Nanobody edits against a coffee non-specific lipid-transfer protein

The binder, a nanobody of 125 residues, covered a largely helical surface of the non-specific lipid-transfer protein from Coffea arabica, where aliphatic and aromatic side chains lay among glutamines and acidic residues. All structures and binding effects described here came from computation, and none was measured.

Target sequence: MAKTTVHCYVWLIVATALIVRPSKAFDCIGAQQELIPCLSYLQAADPTPSIECCSGAQDVANSANSSKDDLQSACQCLKSAAQTYPDINYDNAKQLPALCNVNLNITIDPNIDCTKL

Starting nanobody: QVQLQESGGGLVQAGGSLRLSCAASGRIDSNTIFGWFRQAPGKEREFVATINWSDGKTYYTDSVKGRFTISRDNAKNTVYLQMNSLKPDDTAVYYCAAYVIRKTYSGTSRGLDYWGQGTQVTVSS

Folding the sequences together gives this model.
């Protein structure tokens, strides 16, 4: 009696379904909405960012880090947004990613050149 | 430009419900985010919820998720906060706020940060 050992040849029809997703522009309005819990820290009313602020910062960082174009768009978004609020403490803004343990290669700085990211 | 007036606060027993209203007068730009904040005595002001005026997208602080619902009625220029299953820890002055979000990066407009006068919510045990 011959034992047939079936080697599973991987007949993977690798359907390389190129999932061509439409390019998402960075959602500047949504990002600003998510970062509203950060305003008390950014305006130096609170000494540290809240849990809700850090959660929003992580979501924004995930979106910004999706591509170089998104990072540059996020940079321009946050730079412009900071200019619309009174009393932004830019030292607090600079420290926010580290305090929230968020990996983001931009800072809110009125002199940042977003094209060199 | 935008004036905000809160109403609907009051005294309620724990487990009860209240609905706060924030009536906006003046011009409301489509890029406006409305929010509710609260401040208990001796505590820092706390974020509660936001709603995008245009598309209705919402965010909540974790302590109110599942209990509070922010909503808007564009025809009445009003934002609501439905507060269910109230706890004594929800006792605070509740403030409505409006933030005008810019789509452009030009920086030509002043950021606008409007606050109501607040409405007291007291939850007794």
């Amino acid at each position: 009696m011959a034992k047939t050992t079936v080697h599973c040849y991987v007949w993977l029809i690798v359907a390389t379904a190129l999932i061509v997703r439409p390019s998402k522009a960075f959602d500047c309005i949504g990002a600003q909405q998510e970062l509203i819990p950060c305003l008390s820290y950014l305006q130096a009313a609170d000494p540290t960012p809240s849990i809700e602020c850090c959660s929003g910062a992580q979501d924004v960082a995930n979106s910004a880090n999706s591509s170089k174009d998104d990072l540059q768009s996020a940079c321009q978004c946050l730079k412009s947004a900071a200019q619309t609020y009174p009393d932004i403490n830019y030292d607090n803004a600079k420290q926010l990613p580290a305090l929230c343990n968020v990996n983001l290669n931009i800072t809110i700085d009125p002199n940042i050149d977003c094209t060199k990211l | 430009q935008v004036q905000l007036q809160e109403s609907g606060g009051g005294l309620v027993q724990a487990g009860g419900s209240l609905r706060l209203s924030c009536a906006a007068s003046g011009r409301i730009d489509s890029n406006t985010i409305f929010g509710w904040f609260r401040q208990a005595p001796g505590k820092e002001r706390e974020f509660v919820a936001t709603i995008n005026w245009s598309d209705g997208k919402t965010y909540y602080t974790d302590s109110v998720k599942g209990r509070f619902t922010i909503s808007r009625d564009n025809a009445k220029n009003t934002v609501y906060l439905q507060m269910n299953s109230l706890k004594p820890d929800d006792t605070a002055v509740y403030y409505c706020a409006a933030y005008v979000i810019r789509k452009t990066y030009s920086g030509t407009s002043r950021g606008l940060d409007y606050w109501g006068q607040g409405t007291q919510v007291t939850v007794s045990s």

Residues were numbered sequentially along each chain, without an antibody numbering scheme. At the start, the binder's Ile33, Thr50, Lys57 and Tyr59 gathered around target Gln33, while its framework reached target Pro37 and Glu52. CDR3 spanned target residues from Ile29 to Leu39 and from Ser80 to Tyr85. Every edit was to the binder, and each mutant was built from and compared with the baseline, the best design up to that point.

Mutant 1. p.Tyr99Leu/p.Thr104Asp was predicted to be neutral, and the baseline stood. In CDR3, Tyr99 had rested against target Ile36, Leu39 and Tyr85, whereas the smaller leucine only grazed Gln32, Ile36 and Tyr85. Binder Thr104 had brushed target Ser80, and aspartate found no lasting partner. The looser contacts carried no evident cost, although one edit could have masked the other.

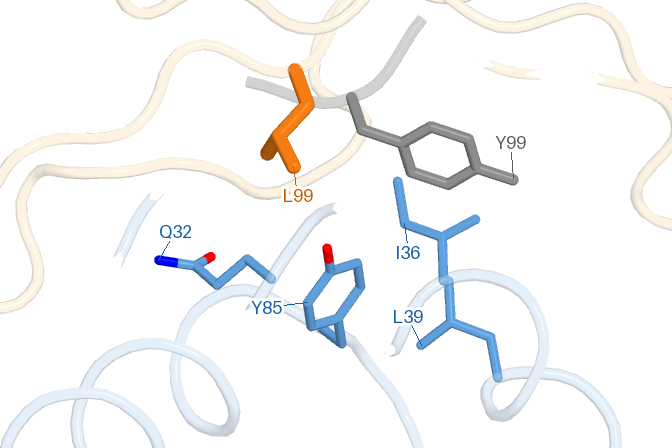
p.Tyr99Leu beside target Gln32, Ile36, Leu39 and Tyr85, with the old side chain gray, the new one orange and the target's residues blue. Only one of the repeated predictions is pictured each time, with dashes for its possible hydrogen bonds; the discussion ignores those that don't recur across predictions.

Mutant 2. p.Asn52Gln/p.Arg102Thr came out behind in the prediction and was dropped. Asn52 in CDR2 had lightly touched target Ile29 and Gln33, and Arg102 in CDR3 had skimmed target Gln32 and Thr84. The mutant could not be placed reliably on the target, so neither the longer amide nor the lost positive charge could be singled out.

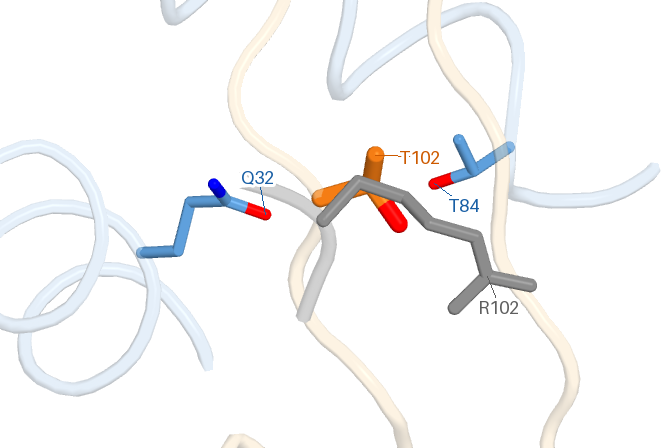
p.Arg102Thr, laid onto the baseline pose, with target Gln32 and Thr84.

Mutant 3. p.Leu112His was less likely to bind, by the model, and was set aside. Leu112 in CDR3 had made only glancing contact with target Thr84, yet with the more polar histidine there was no dependable binding pose. So faint a contact did not explain the loss.

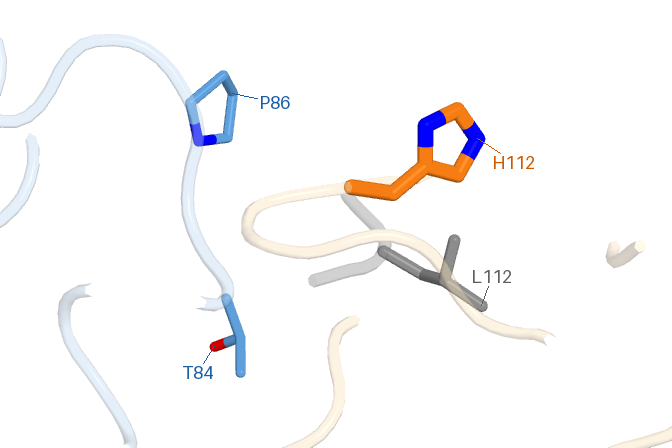
p.Leu112His, overlaid on the baseline pose, near target Thr84 and Pro86.

Mutant 4. p.Tyr99Phe/p.Lys103Asp was predicted to be strongly beneficial and became the baseline. Without the hydroxyl, binder Phe99 still lay against target Ile36 and Leu39, though no longer against Tyr85. Binder Lys103 had leaned on target Ile29, while Asp103 had no regular contact. Elsewhere, binder Asn31 met target Ile29, binder Phe37 met target Ile36, and binder Asp62 gained a backbone hydrogen bond with target Glu52. A purely nonpolar ring may have suited the aliphatic patch, or the charge reversal may have let the loop settle, but neither edit was tested alone.

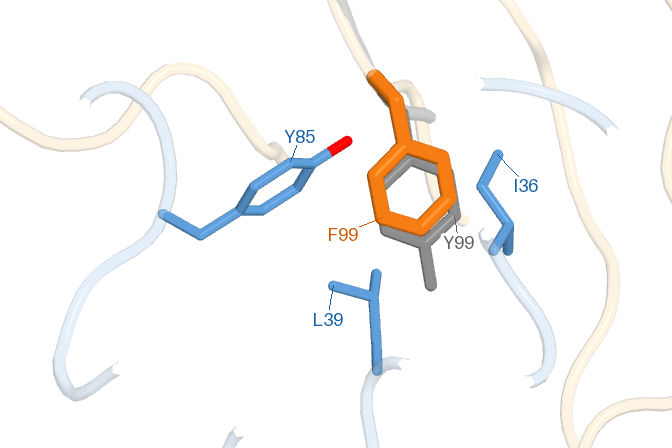
p.Tyr99Phe with target Ile36, Leu39 and Tyr85.

Mutant 5. p.Tyr59Trp was predicted to be deleterious and was not kept. Tyr59 in CDR2 had covered target Gln33 and Glu34, but tryptophan held only Glu34. New backbone hydrogen bonds, from binder Arg102 to target Gln32 and binder Gly111 to target Thr84, did not compensate. The broader indole probably fitted less well beside the target's Gln33.

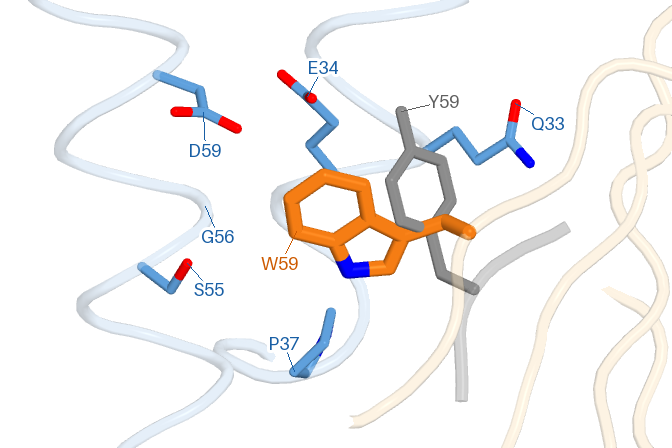
p.Tyr59Trp with nearby target residues, including Gln33, Glu34 and Pro37.

Mutant 6. With p.Tyr105Lys, the design fell behind in the prediction, and the baseline was retained. By now Tyr105 in CDR3 had no persistent target contact, and lysine made none either. Binder Phe37 lost its contact with target Ile36, while binder Asp62 was no longer close to the like charge of target Glu52. The effect therefore seemed indirect, perhaps a shift of the whole binder.

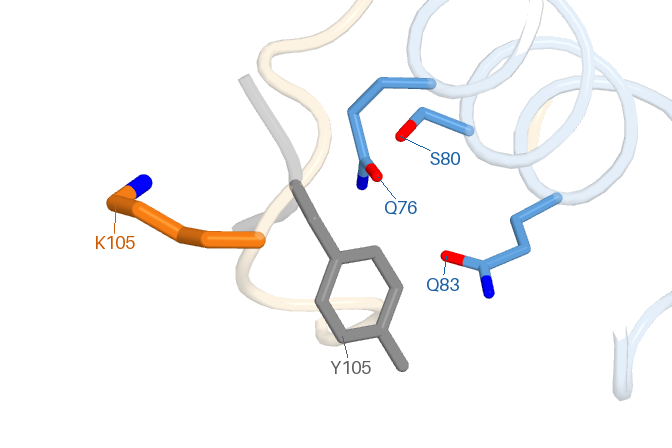
p.Tyr105Lys with target Gln76, Ser80 and Gln83.

Mutant 7. p.Ile101Asn/p.Tyr105Ser was far less likely to bind, by the model, and was discarded. Ile101 in CDR3 had nestled against target Ile29 and Gln32, and asparagine held neither, although binder Ile33 picked up target Ile29. Binder position 105 stayed free of stable contacts. Replacing a branched hydrocarbon with a polar amide at 101 was the likelier cause, but the paired edits left that unproven.

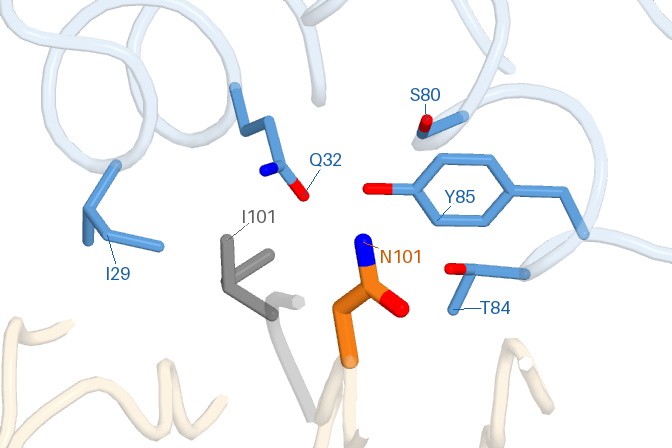
p.Ile101Asn with target Ile29, Gln32, Ser80, Thr84 and Tyr85.

Mutant 8. p.Lys57Leu came out behind in the prediction, leaving the baseline unchanged. This CDR2 position made a backbone hydrogen bond with target Gln33 with either side chain, so the contacts offered no explanation. Lysine may simply have suited the polar surroundings better than leucine.

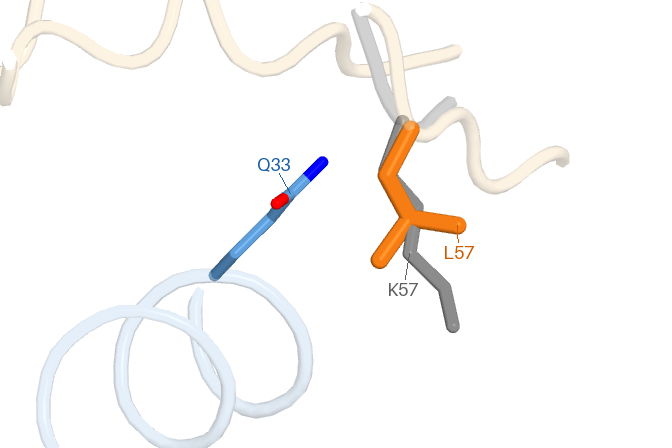
p.Lys57Leu with target Gln33.

Mutant 9. p.Ile33Phe was predicted to be strongly deleterious and was rejected. The binder's Ile33, in CDR1, had fitted against target Gln33 and Ile36, and with phenylalanine the model found no convincing arrangement of the complex. Both side chains were hydrophobic, which suggested that the ring was too bulky or too flat for the space.

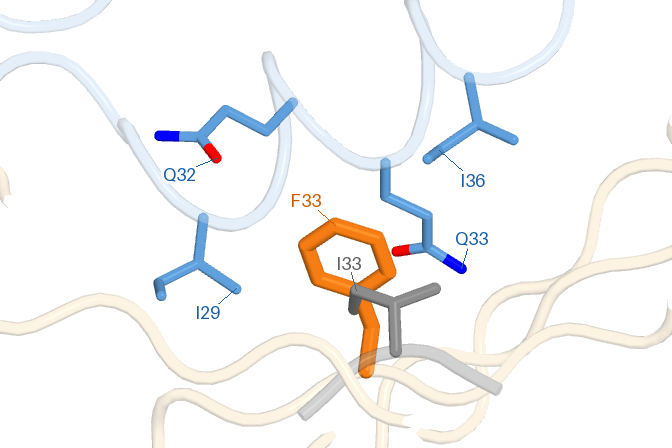
p.Ile33Phe with target Ile29, Gln32, Gln33 and Ile36.

Mutant 10. p.Asn52Glu fell far behind in the prediction and was not carried forward. Binder Asn52 had only skirted target Ile29 and Gln33, but the glutamate mutant had no trustworthy pose. Together with the glutamine in mutant 2, this hinted at little room for a longer side chain, with charge possibly adding to the cost.

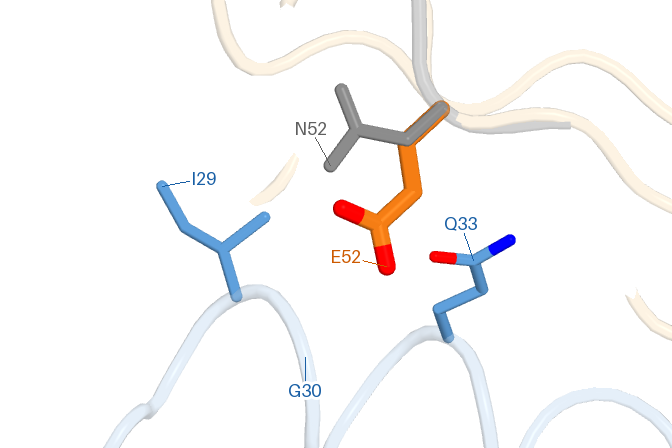
p.Asn52Glu, laid onto the baseline pose, with target Ile29, Gly30 and Gln33.

Mutant 11. p.Thr104Pro was more likely to bind, by the model, and became the baseline. Where threonine in CDR3 had just reached target Ser80, proline sat against Gln76, Cys77 and Ser80. Its compact ring plausibly supplied a nonpolar surface for this helix while stiffening the loop. Aspartate, tried here in mutant 1, had formed no such contacts.

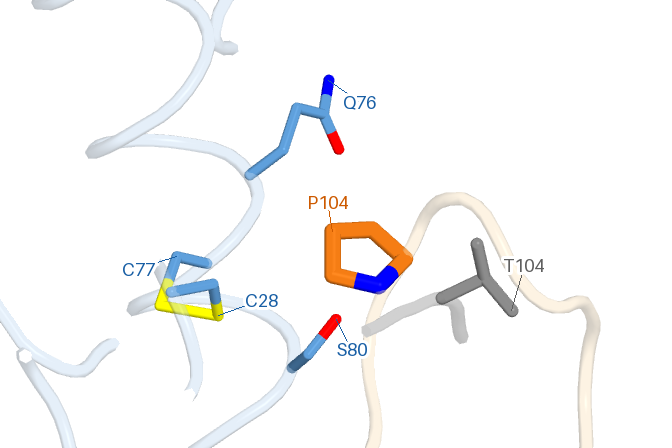
p.Thr104Pro with target Cys28, Gln76, Cys77 and Ser80.

Mutant 12. p.Thr50Asp/p.Phe99Pro was predicted to be highly deleterious and was dropped. Thr50 in CDR2 had hydrogen-bonded to target Gln33 and rested on Ile36, and binder Phe99 had covered target Ile36, Leu39 and, in this baseline, Tyr85. No reliable pose remained. A charge beside the target's Ile36 or a backbone-constraining proline in place of the aromatic ring could each have been responsible.

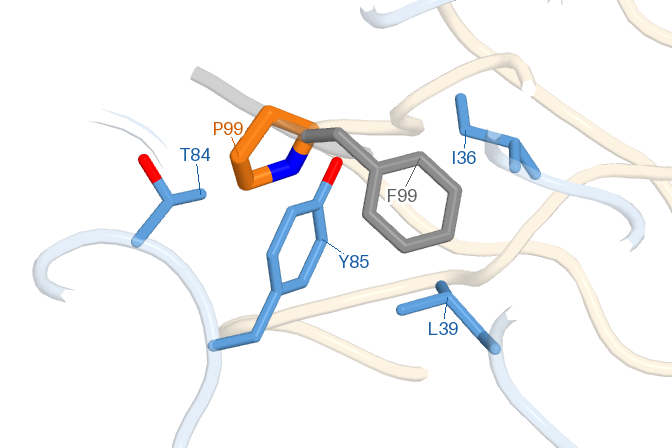
p.Phe99Pro, overlaid on the baseline pose, with target Ile36, Leu39, Thr84 and Tyr85.

Mutant 13. p.Tyr105Gly came out about level in the prediction, so tyrosine stayed. Binder Tyr105 had been grazing target Ser73, glycine made no consistent contact, and binder Pro104 additionally reached target Cys28. The ring thus appeared dispensable. That suggested mutant 6 had suffered from the added lysine, and it strengthened the suspicion about p.Ile101Asn in mutant 7.

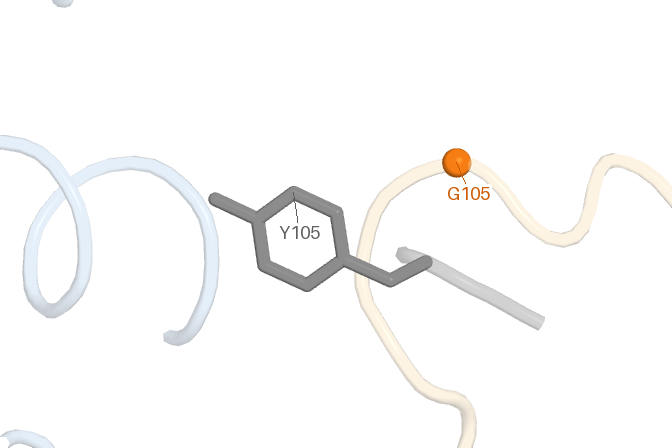
p.Tyr105Gly, with the old binder laid onto the new pose and no target residue near enough to be drawn.

Mutant 14. p.Arg102Pro was less likely to bind, by the model, and was not retained. In this baseline, binder Arg102 hydrogen-bonded to target Gln83. Proline instead made a backbone hydrogen bond with target Gln32, and binder Pro104 lost target Cys77. Arginine's reach and hydrogen-bond donors probably mattered, which would also fit the result with threonine in mutant 2.

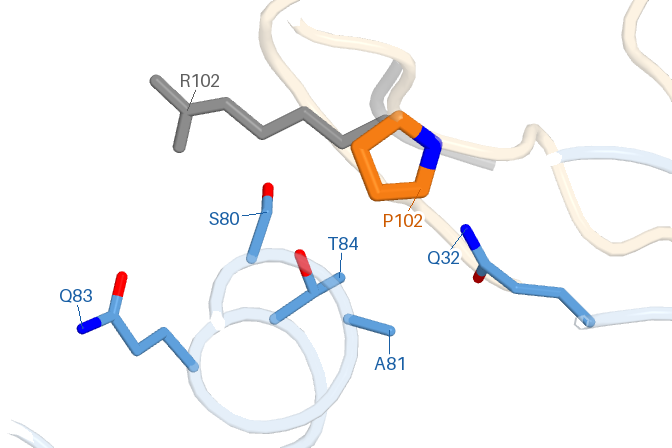
p.Arg102Pro with target Gln32, Ser80, Ala81, Gln83 and Thr84.

Mutant 15. p.Leu112His was predicted to be beneficial and became the baseline. Like leucine, the binder's histidine only brushed target Thr84, so the contacts did not account for the gain. The same edit had fallen behind in mutant 3, before CDR3 changed at positions 99, 103 and 104. Its effect may have depended on the surrounding loop.

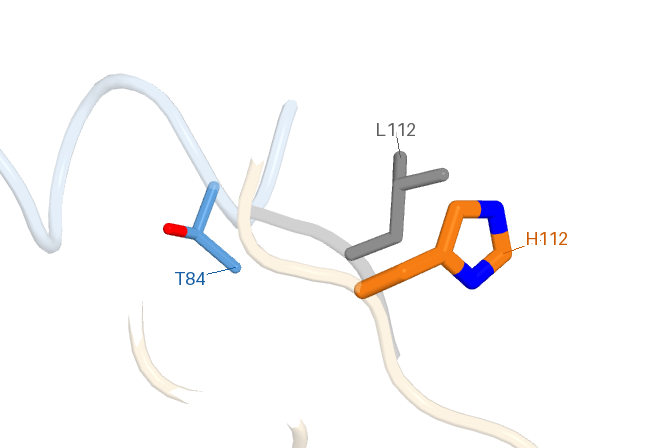
p.Leu112His with target Thr84.

Mutant 15 was the best design overall and carried p.Tyr99Phe/p.Lys103Asp/p.Thr104Pro/p.Leu112His. It came out far ahead of the start in the prediction, with a confidently modelled interface.

Final nanobody: QVQLQESGGGLVQAGGSLRLSCAASGRIDSNTIFGWFRQAPGKEREFVATINWSDGKTYYTDSVKGRFTISRDNAKNTVYLQMNSLKPDDTAVYYCAAFVIRDPYSGTSRGHDYWGQGTQVTVSS

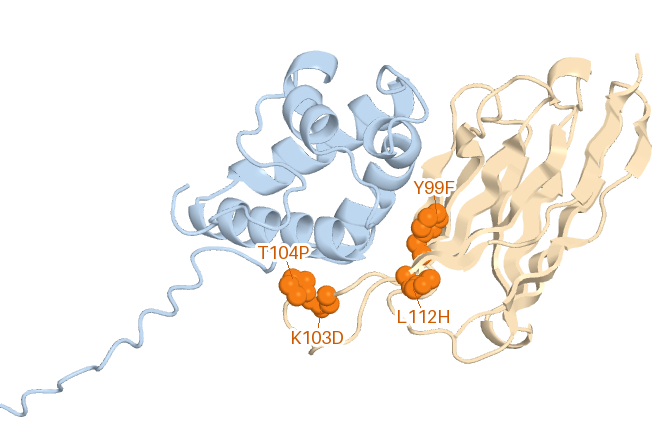
The whole final complex, with the target pale blue, the binder pale orange and the side chains that differ from the start as orange spheres.

The predictions favored a binder that covered the target's Ile29, Ile36, Leu39 and Tyr85 with well-sized nonpolar side chains: isoleucine at binder 33 and 101, and phenylalanine at 99, supported by framework Phe37. Around target Gln33 and Glu34, they favored keeping binder Thr50, Lys57 and Tyr59, with the short Asn52 nearby. Framework Phe47 and Thr61, never edited, held the edge at target Pro37 and Glu52. The target helix from Gln76 to Gln83 was best matched by proline at binder 104 and a long hydrogen-bond donor, arginine, at 102. Binder Asp103 was supported only together with Phe99, and His112 only in the remodelled loop, while position 105 needed no ring.

The predictions disfavored larger side chains at binder 33, 52 and 59, leucine at 57, proline at 102 and lysine at 105. On the weaker evidence of paired edits, they also argued against aspartate at binder 50, proline at 99 and asparagine at 101, all positions facing the target's nonpolar patch.